Student: The target is the flagellar assembly factor FliW from Bacillota: MGKIKIETKYLEELEVENENILSFPNGILGFENSTRFVLIDFPNNSLFKFLQDVDNVDICFILINPWDFFEDYEIDIPDKELDTIDLNPQIENSLEVYSIVTLGNSLNESTANLLAPIIINIKSKIGKQYVLTYTSYSTKHKLIAKGADE

The starting minibinder is: SLESLSSEDKLAFLRLNLLAIRKRYGKSPGGERLERAMEEYYREVAPYLSPEEKEEFERQMEEVRRRR

Computed backbone of the complex, before any changes:
């Protein structure tokens, strides 16, 4: 049948559709052997998602849509990188972009990696982490800016 | 459920929910809506929190109150 059971780090056991499993052929930086993931919505809010390794319960990334926190975020992804995830420019709304969040010891210390976004083609189910070039973005942009806290 | 999570995973959930509350209410004038939302969330989850997790929440609440 088209469903599998997976163990998740934060949400216990879940049933997921087999067709919703994402392939990351080169993994994620530092986790190059993690090649099969599923996106899982965070309960009770839409700001966060989990990117859960299907084969290793302990490997789970917290994701945001970076534009929810950083309105002026801009990315330029070369066509050759989009080709590696089989992106068809004729098909609308097939590309999703996420940033990995690192939780800090306090809320003011939580950060997003804007330098190396996760890009996913939701039609081909292929994703990758791409390190942006020609940018001043870093791996540690605070989710709660000083001005927002004032 | 929250009870079934390890302490580390409960802290992660607490922090993610607090981030969502602060994002939603963090620009409210005077900070009253933010404080009230955080207090309501605390009331809901406090029975399931360890002493360490309660200290984390109280630290966040003091930070919010100081900005008022």
């Amino acid at each position: 049948m088209g469903k599998i059971k997976i163990e998740t780090k934060y949400l216990e056991e879940l049933e997921v559709e087999n067709e919703n499993i994402l392939s990351f052929p080169n993994g994620i930086l530092g986790f190059e052997n993690s090649t099969r993931f599923v996106l899982i919505d965070f309960p009770n809010n839409s700001l966060f998602k989990f990117l859960q390794d299907v084969d290793n319960v302990d490997i789970c990334f917290i994701l945001i849509n970076p534009w929810d926190f950083f309105e002026d975020y801009e990315i330029d992804i070369p066509d050759k990188e989009l080709d590696t995830i089989d992106l068809n420019p004729q098909i609308e709304n097939s590309l999703e972009v996420y940033s990995i969040v690192t939780l800090g010891n306090s809320l003011n210390e939580s950060t997003a990696n804007l330098l190396a976004p996760i890009i996913i083609n939701i039609k081909s189910k292929i994703g990758k982490q791409y390190v942006l070039t020609y940018t001043s973005y870093s791996t540690k942009h605070k989710l709660i800016a000083k001005g927002a806290d004032e | 459920s929250l009870e079934s999570l390890s302490s580390e995973d409960k802290l992660a959930f607490l922090r993610l929910n607090l981030l969502a509350i602060r994002k939603r209410y963090g620009k409210s004038p005077g900070g009253e809506r933010l404080e009230r939302a955080m207090e309501e969330y605390y009331r809901e989850v406090a029975p399931y929190l360890s002493p360490e997790e309660k200290e984390e929440f109280e630290r966040q609440m003091e930070e919010v109150r100081r900005r008022r």

Tutor: However plausible they seem, all the structures and binding effects here are computed, not measured.

Student: The first round is S4L in the binder. What happens?

Tutor: S4, in the opening loop, hydrogen-bonds to target E12. With leucine, predicted binding is weaker. The variant cannot be placed reliably, so its contacts are unknown, but a greasy side chain may be a poor neighbor for that glutamate. The starting design remains the parent, the one we build on.

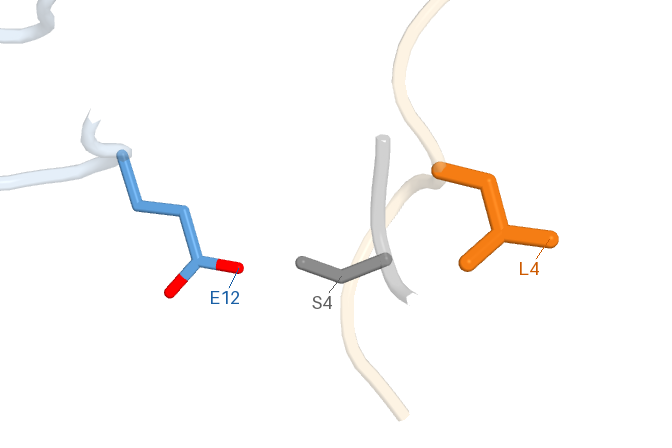
S4L is overlaid on the parent's pose near target E12, with the old side chain gray, the new one orange and the target blue. Only one of the repeated predictions is pictured each time, with dashes for its possible hydrogen bonds; only those that persist from model to model count as bonds in the text.

Student: What about R15I?

Tutor: R15, on binder helix 1, hydrogen-bonds to the backbone of target G104 and N105 and lies against N105 and L107. Isoleucine comes out far behind in the prediction, with no dependable binding geometry. Its short, nonpolar side chain cannot make those hydrogen bonds, which is a likely cause.

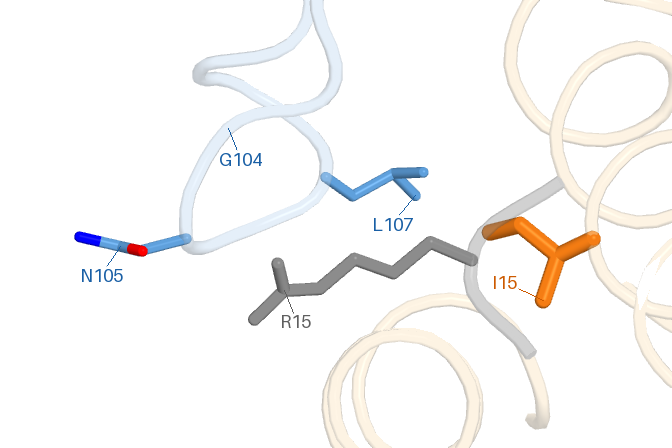
R15I is shown with target G104, N105 and L107.

Student: And R15V together with R67A?

Tutor: R15 holds that same target loop, while R67, on binder helix 3, forms a salt bridge with target D149. The pair is expected to hurt badly, and the arrangement of the complex is uncertain. Valine shares isoleucine's limitations, but losing the salt bridge could also contribute.

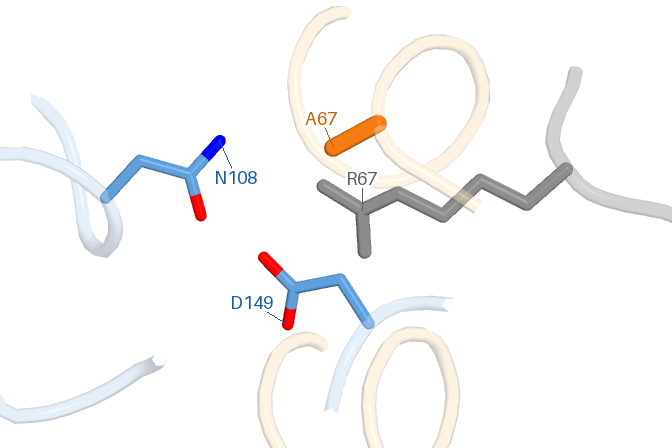
R67A is overlaid on the parent's pose beside target N108 and D149.

Student: How does R15K fare?

Tutor: Again we replace the arginine bonded to target G104 and N105. Predicted binding is stronger, and this becomes the parent. K15 keeps those backbone bonds and rests against target L103 and L107, while binder D9 gains a salt bridge to target K9. Lysine probably suits the site because its slender chain can pass along the leucines and still deliver a hydrogen-bond donor.

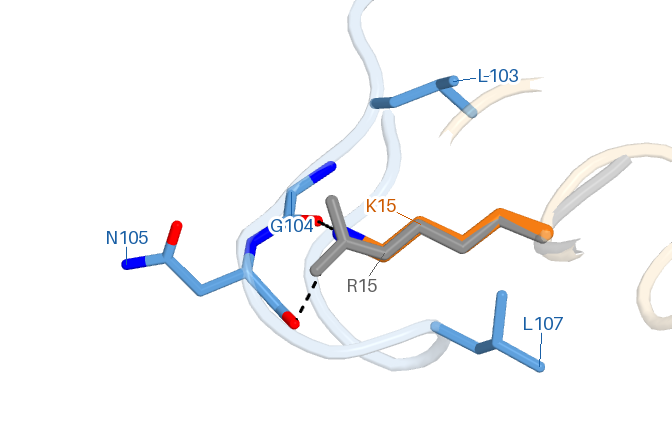
R15K appears among target L103, G104, N105 and L107.

Student: What does L19W do?

Tutor: L19, on helix 1, sits between target F48, L107 and I144. Tryptophan is predicted to destabilize the complex severely. No trustworthy placement emerges, but the large, rigid ring may be too much for a hydrophobic space that accommodates leucine.

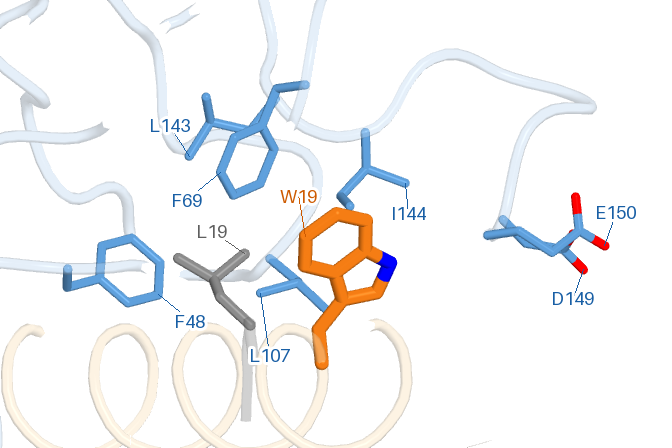
L19W is shown with nearby target residues, including F48, L107 and I144.

Student: Suppose we combine S1Y, F13T, K15H and L16Y?

Tutor: Binder S1 grazes target E12, F13 meets target F42 and P43, and K15 holds the loop around target G104. L16 nestles among target F42, F48, F50, I62 and L103. The predicted effect is strongly negative, and the new contacts are unresolved. Histidine may lack lysine's reach, and tyrosine may crowd a hydroxyl into an oily pocket, but no single substitution can be blamed.

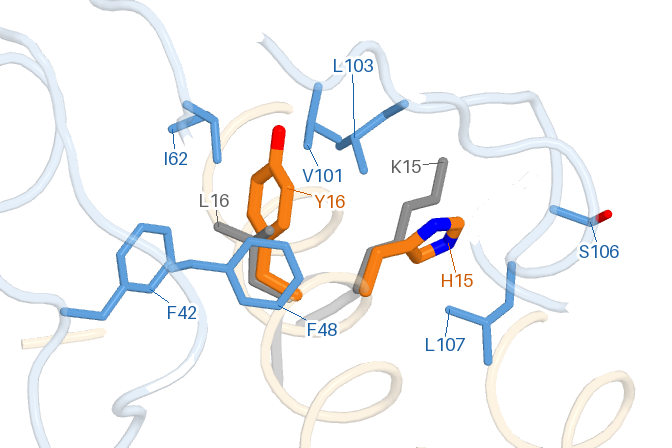
L16Y and K15H are drawn with target residues including F42, F48, I62, L103 and L107.

Student: What about L16I with Q60L?

Tutor: L16 occupies that hydrophobic pocket, and Q60, on helix 3, leans on target L107. This variant comes out far ahead in the prediction, so both substitutions carry forward. I16 and L60 touch the same target residues as their predecessors. Elsewhere, binder R59 gains a hydrogen bond to the backbone of target N105 as K15 loses its own, A20 shifts from target N45 to F48, and the backbone of S1 bonds to target E12. Leucine may be a better nonpolar partner for target L107, though this round cannot separate the two changes.

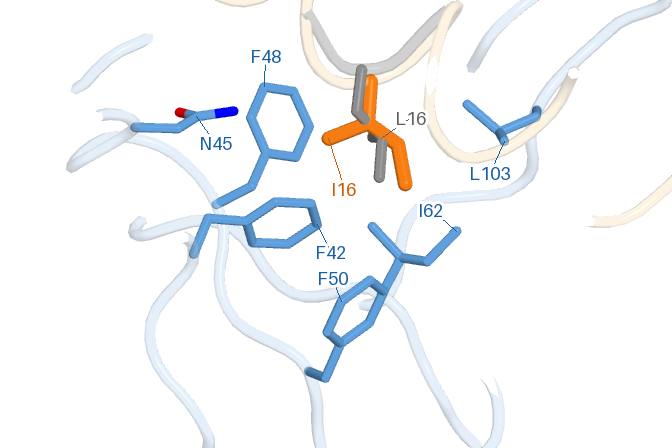
L16I is shown amid target F42, N45, F48, F50, I62 and L103.

Student: Next come F13I, R22Y, F57M and R67A. How do they do?

Tutor: On helix 1, F13 contacts target Y10, L11 and F42, and R22 lies against target I144. On helix 3, F57 has no lasting target contact, and R67 now only brushes target N108, I144, D149 and E150. The set is expected to help and gives us a new parent. I13 retains target Y10 and F42, Y22 retains I144, A67 skims I144, and M57 has no steady partner on the target. Binder E63 stops packing against target L107. These contacts do not explain the gain.

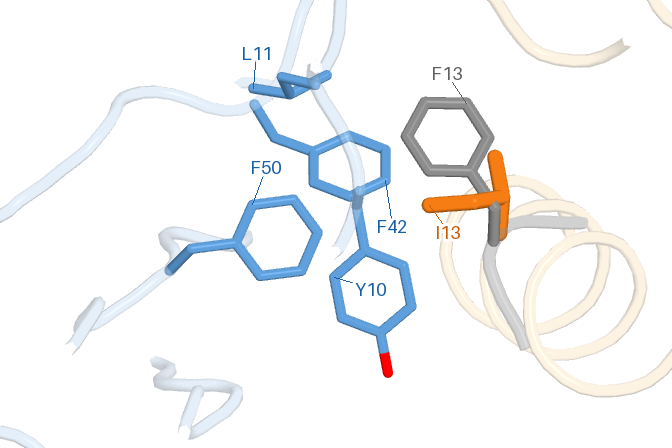
F13I appears with target Y10, L11, F42 and F50.

Student: And D9W, A12L, E63A and A67I?

Tutor: Binder D9 and A12 both touch target Y10, and D9 pairs with target K9. E63 meets target S106 and bonds to the backbone of L107, while A67 hardly reaches target I144. Predicted binding is weaker. W9 adds target F50 and C60, L12 reaches target F50, I62 and L103, and I67 meets target N108 and I144. However, the salt bridge and E63's hydrogen bond disappear, and binder L60 leaves target L107. Those losses may outweigh the added hydrophobic contact.

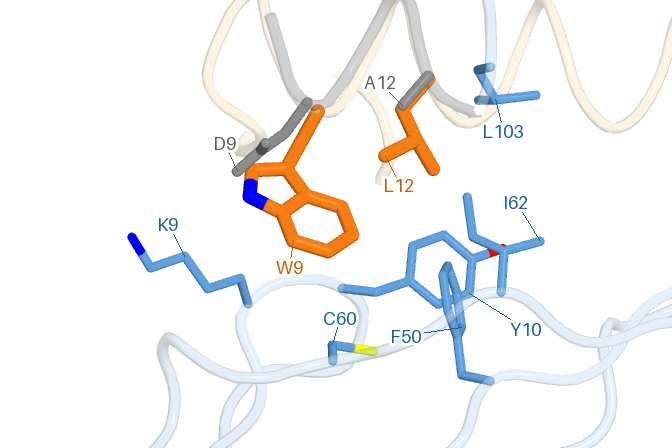
D9W and A12L are shown with target K9, Y10, F50, C60, I62 and L103.

Student: What happens with L5Y?

Tutor: L5, in the opening loop, rests on target Y10. The predicted effect is negative. Y5 touches target Y10 and E12 and hydrogen-bonds to the backbone from Y10 through E12, so the contacts offer no clear explanation. New hydrogen bonds need not be a net gain, since they often replace bonds to water.

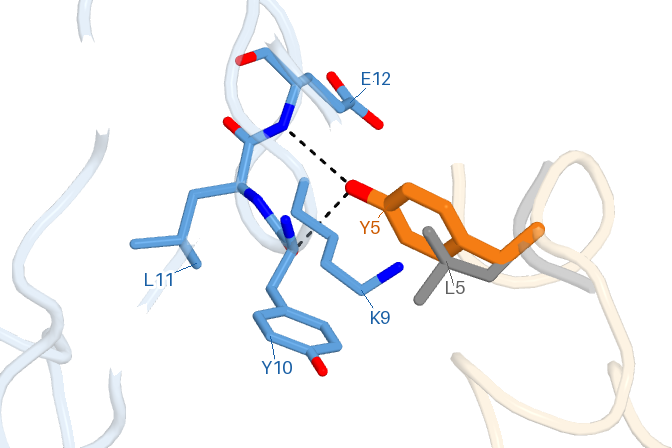
L5Y is drawn beside target K9, Y10, L11 and E12.

Student: How about A12G, L19S, A20G and R59M?

Tutor: Binder A12 touches target Y10, L19 and A20 share target F48, and L19 also meets target L107 and I144. R59 bonds to the backbone of target N105. The variant falls far behind in the prediction and has no well-defined position on the target. Plausibly, serine gives up hydrophobic packing, the glycines loosen helix 1 and methionine forfeits the hydrogen bond, but their shares are unknown.

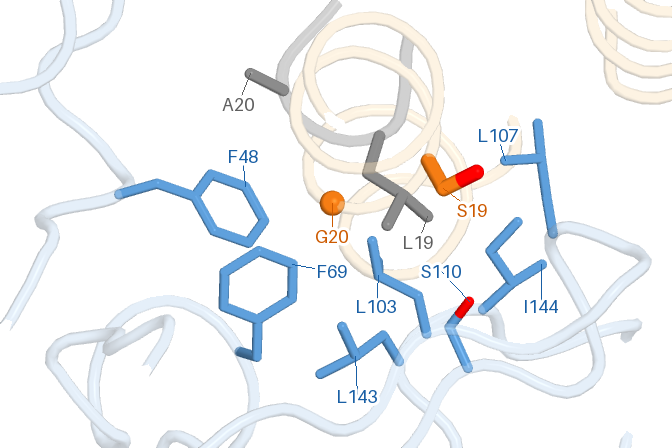
L19S and A20G are overlaid on the parent's pose near target residues including F48, L107 and I144.

Student: What of L19K, A20S, K23A and L60Y?

Tutor: Binder L19, A20 and L60 together cover target F48, L107 and I144. K23 lies along target L47 and F69 and bonds to the backbone of D68. These substitutions are predicted to destabilize the complex greatly. Without a reliable structure the cause stays open, though putting a charge at position 19, among nonpolar neighbors, is one suspect.

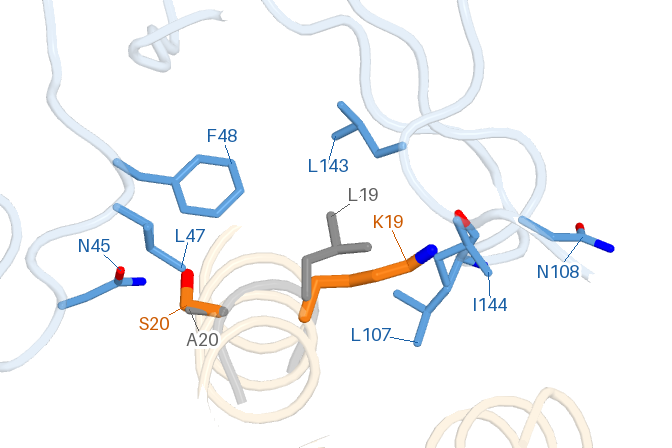
L19K and A20S are overlaid on the parent's pose near target residues including N45, F48, L107 and I144.

Student: And L18V with L60P?

Tutor: L18, on helix 1, makes only glancing contact with target L107, whereas L60 sits against it. Predicted binding is much weaker. Both new residues touch target L107, but binder R59 loses its bond to target N105. Proline lacks the backbone NH that a helix relies on, so it may distort helix 3, although valine could contribute too.

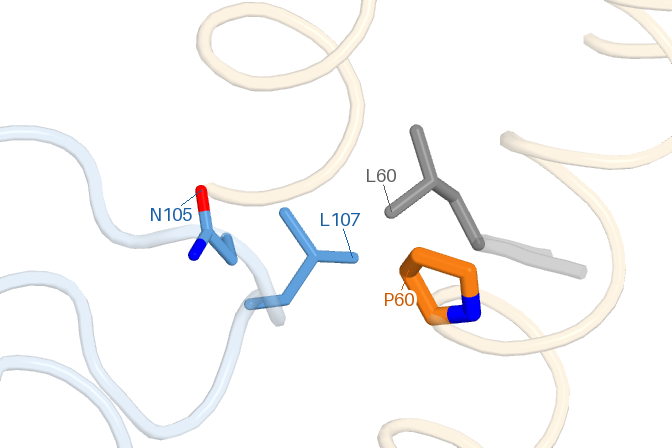
L60P is shown with target N105 and L107.

Student: What does N17L do?

Tutor: N17, on helix 1, touches target F42 and hydrogen-bonds to target N45. Leucine is expected to hurt a great deal, and no convincing bound arrangement appears. It is similar in size but has no polar group, which suggests that the bond to N45 matters.

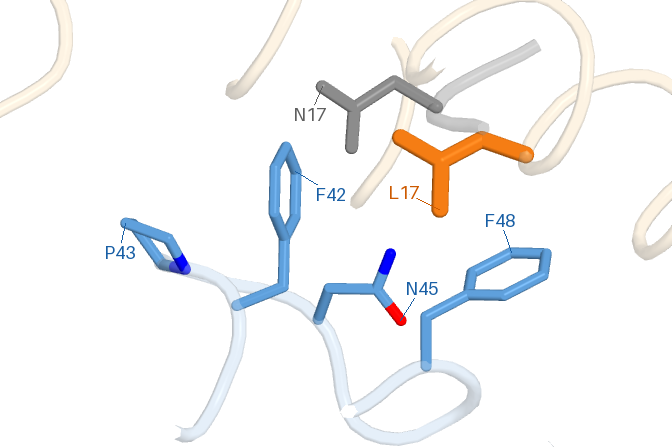
N17L appears with target F42, P43, N45 and F48.

Student: How do S4K and E56S fare?

Tutor: S4 bonds to target E12, and E56, on helix 3, makes no consistent target contact. The variant comes out about level in the prediction, so the parent stays. K4 only grazes target E12, and binder R59 loses its bond to target N105, so neither hydrogen bond seems essential. Alongside S4L, this hints that polarity matters more at position 4 than that particular bond.

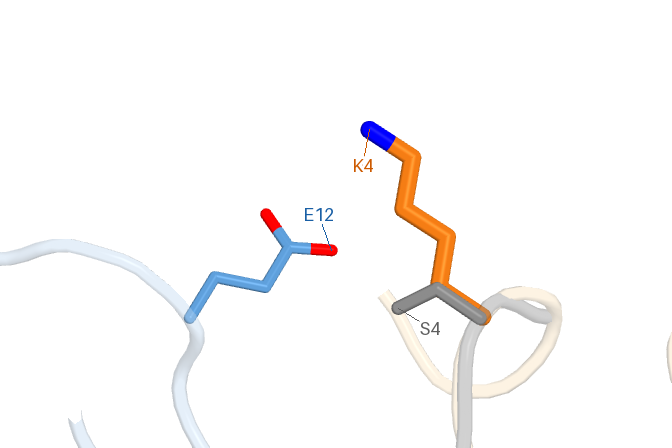
S4K is drawn next to target E12.

Student: What if I16L restores the original leucine?

Tutor: I16 fills the pocket of target F42, F48, F50, I62 and L103. Predicted binding is essentially unchanged, and the parent keeps isoleucine. L16 meets the same residues and adds a bond from its backbone to target N45, while binder A20 loses target F48. The pocket apparently accepts either isomer. That points to Q60L as the likelier source of the earlier large gain, though other positions have changed since.

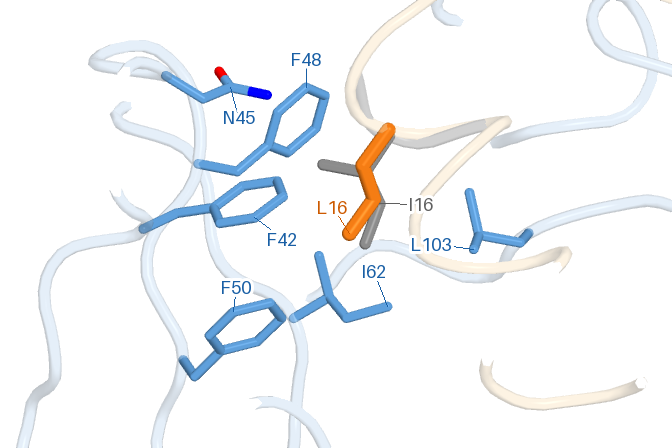
I16L is shown amid target F42, N45, F48, F50, I62 and L103.

Student: Which design is best overall?

Tutor: The one carrying F13I, R15K, L16I, R22Y, F57M, Q60L and R67A. It comes out far ahead of the start in the prediction, with a confidently modelled interface: SLESLSSEDKLAILKINLLAIYKRYGKSPGGERLERAMEEYYREVAPYLSPEEKEEMERLMEEVRRAR

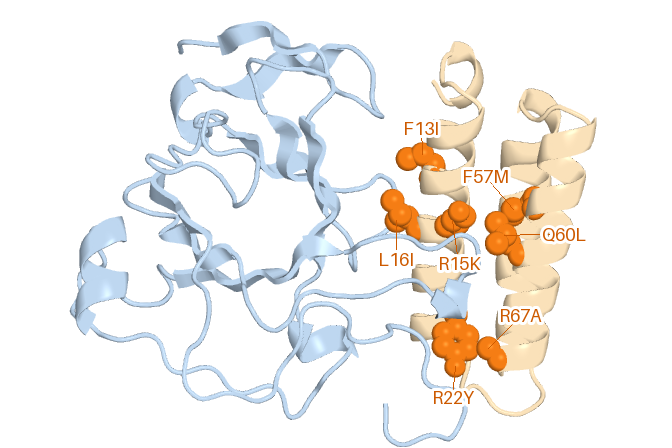
The final complex shows the target in pale blue and the binder in pale orange, with side chains that differ from the start as orange spheres.

Student: So what does FliW want from a binder?

Tutor: The predictions favor a helix with medium-sized aliphatic side chains at its center: isoleucine or leucine at 16 for the pocket of target F42, F48, F50, I62 and L103, and leucine at 19 for target F48, L107 and I144. Leucine at 60 covers target L107 from helix 3, while binder I13, A20, Y22 and K23 extend the contact surface, though their individual worth is untested.

Around that core, they favor well-placed polar groups: lysine at 15, ahead of arginine, for the backbone of target G104, and asparagine at 17 for target N45. With less certainty, they also favor keeping binder D9 for target K9, binder E63 for the backbone of target L107, and a polar residue at 4.

They argue against short nonpolar residues at 15, tryptophan at 19, leucine at 4 or 17, and tyrosine at 5. Tyrosine at 16, polar residues at 19, and glycine or proline within the helices also look risky, although that evidence comes only from combined substitutions.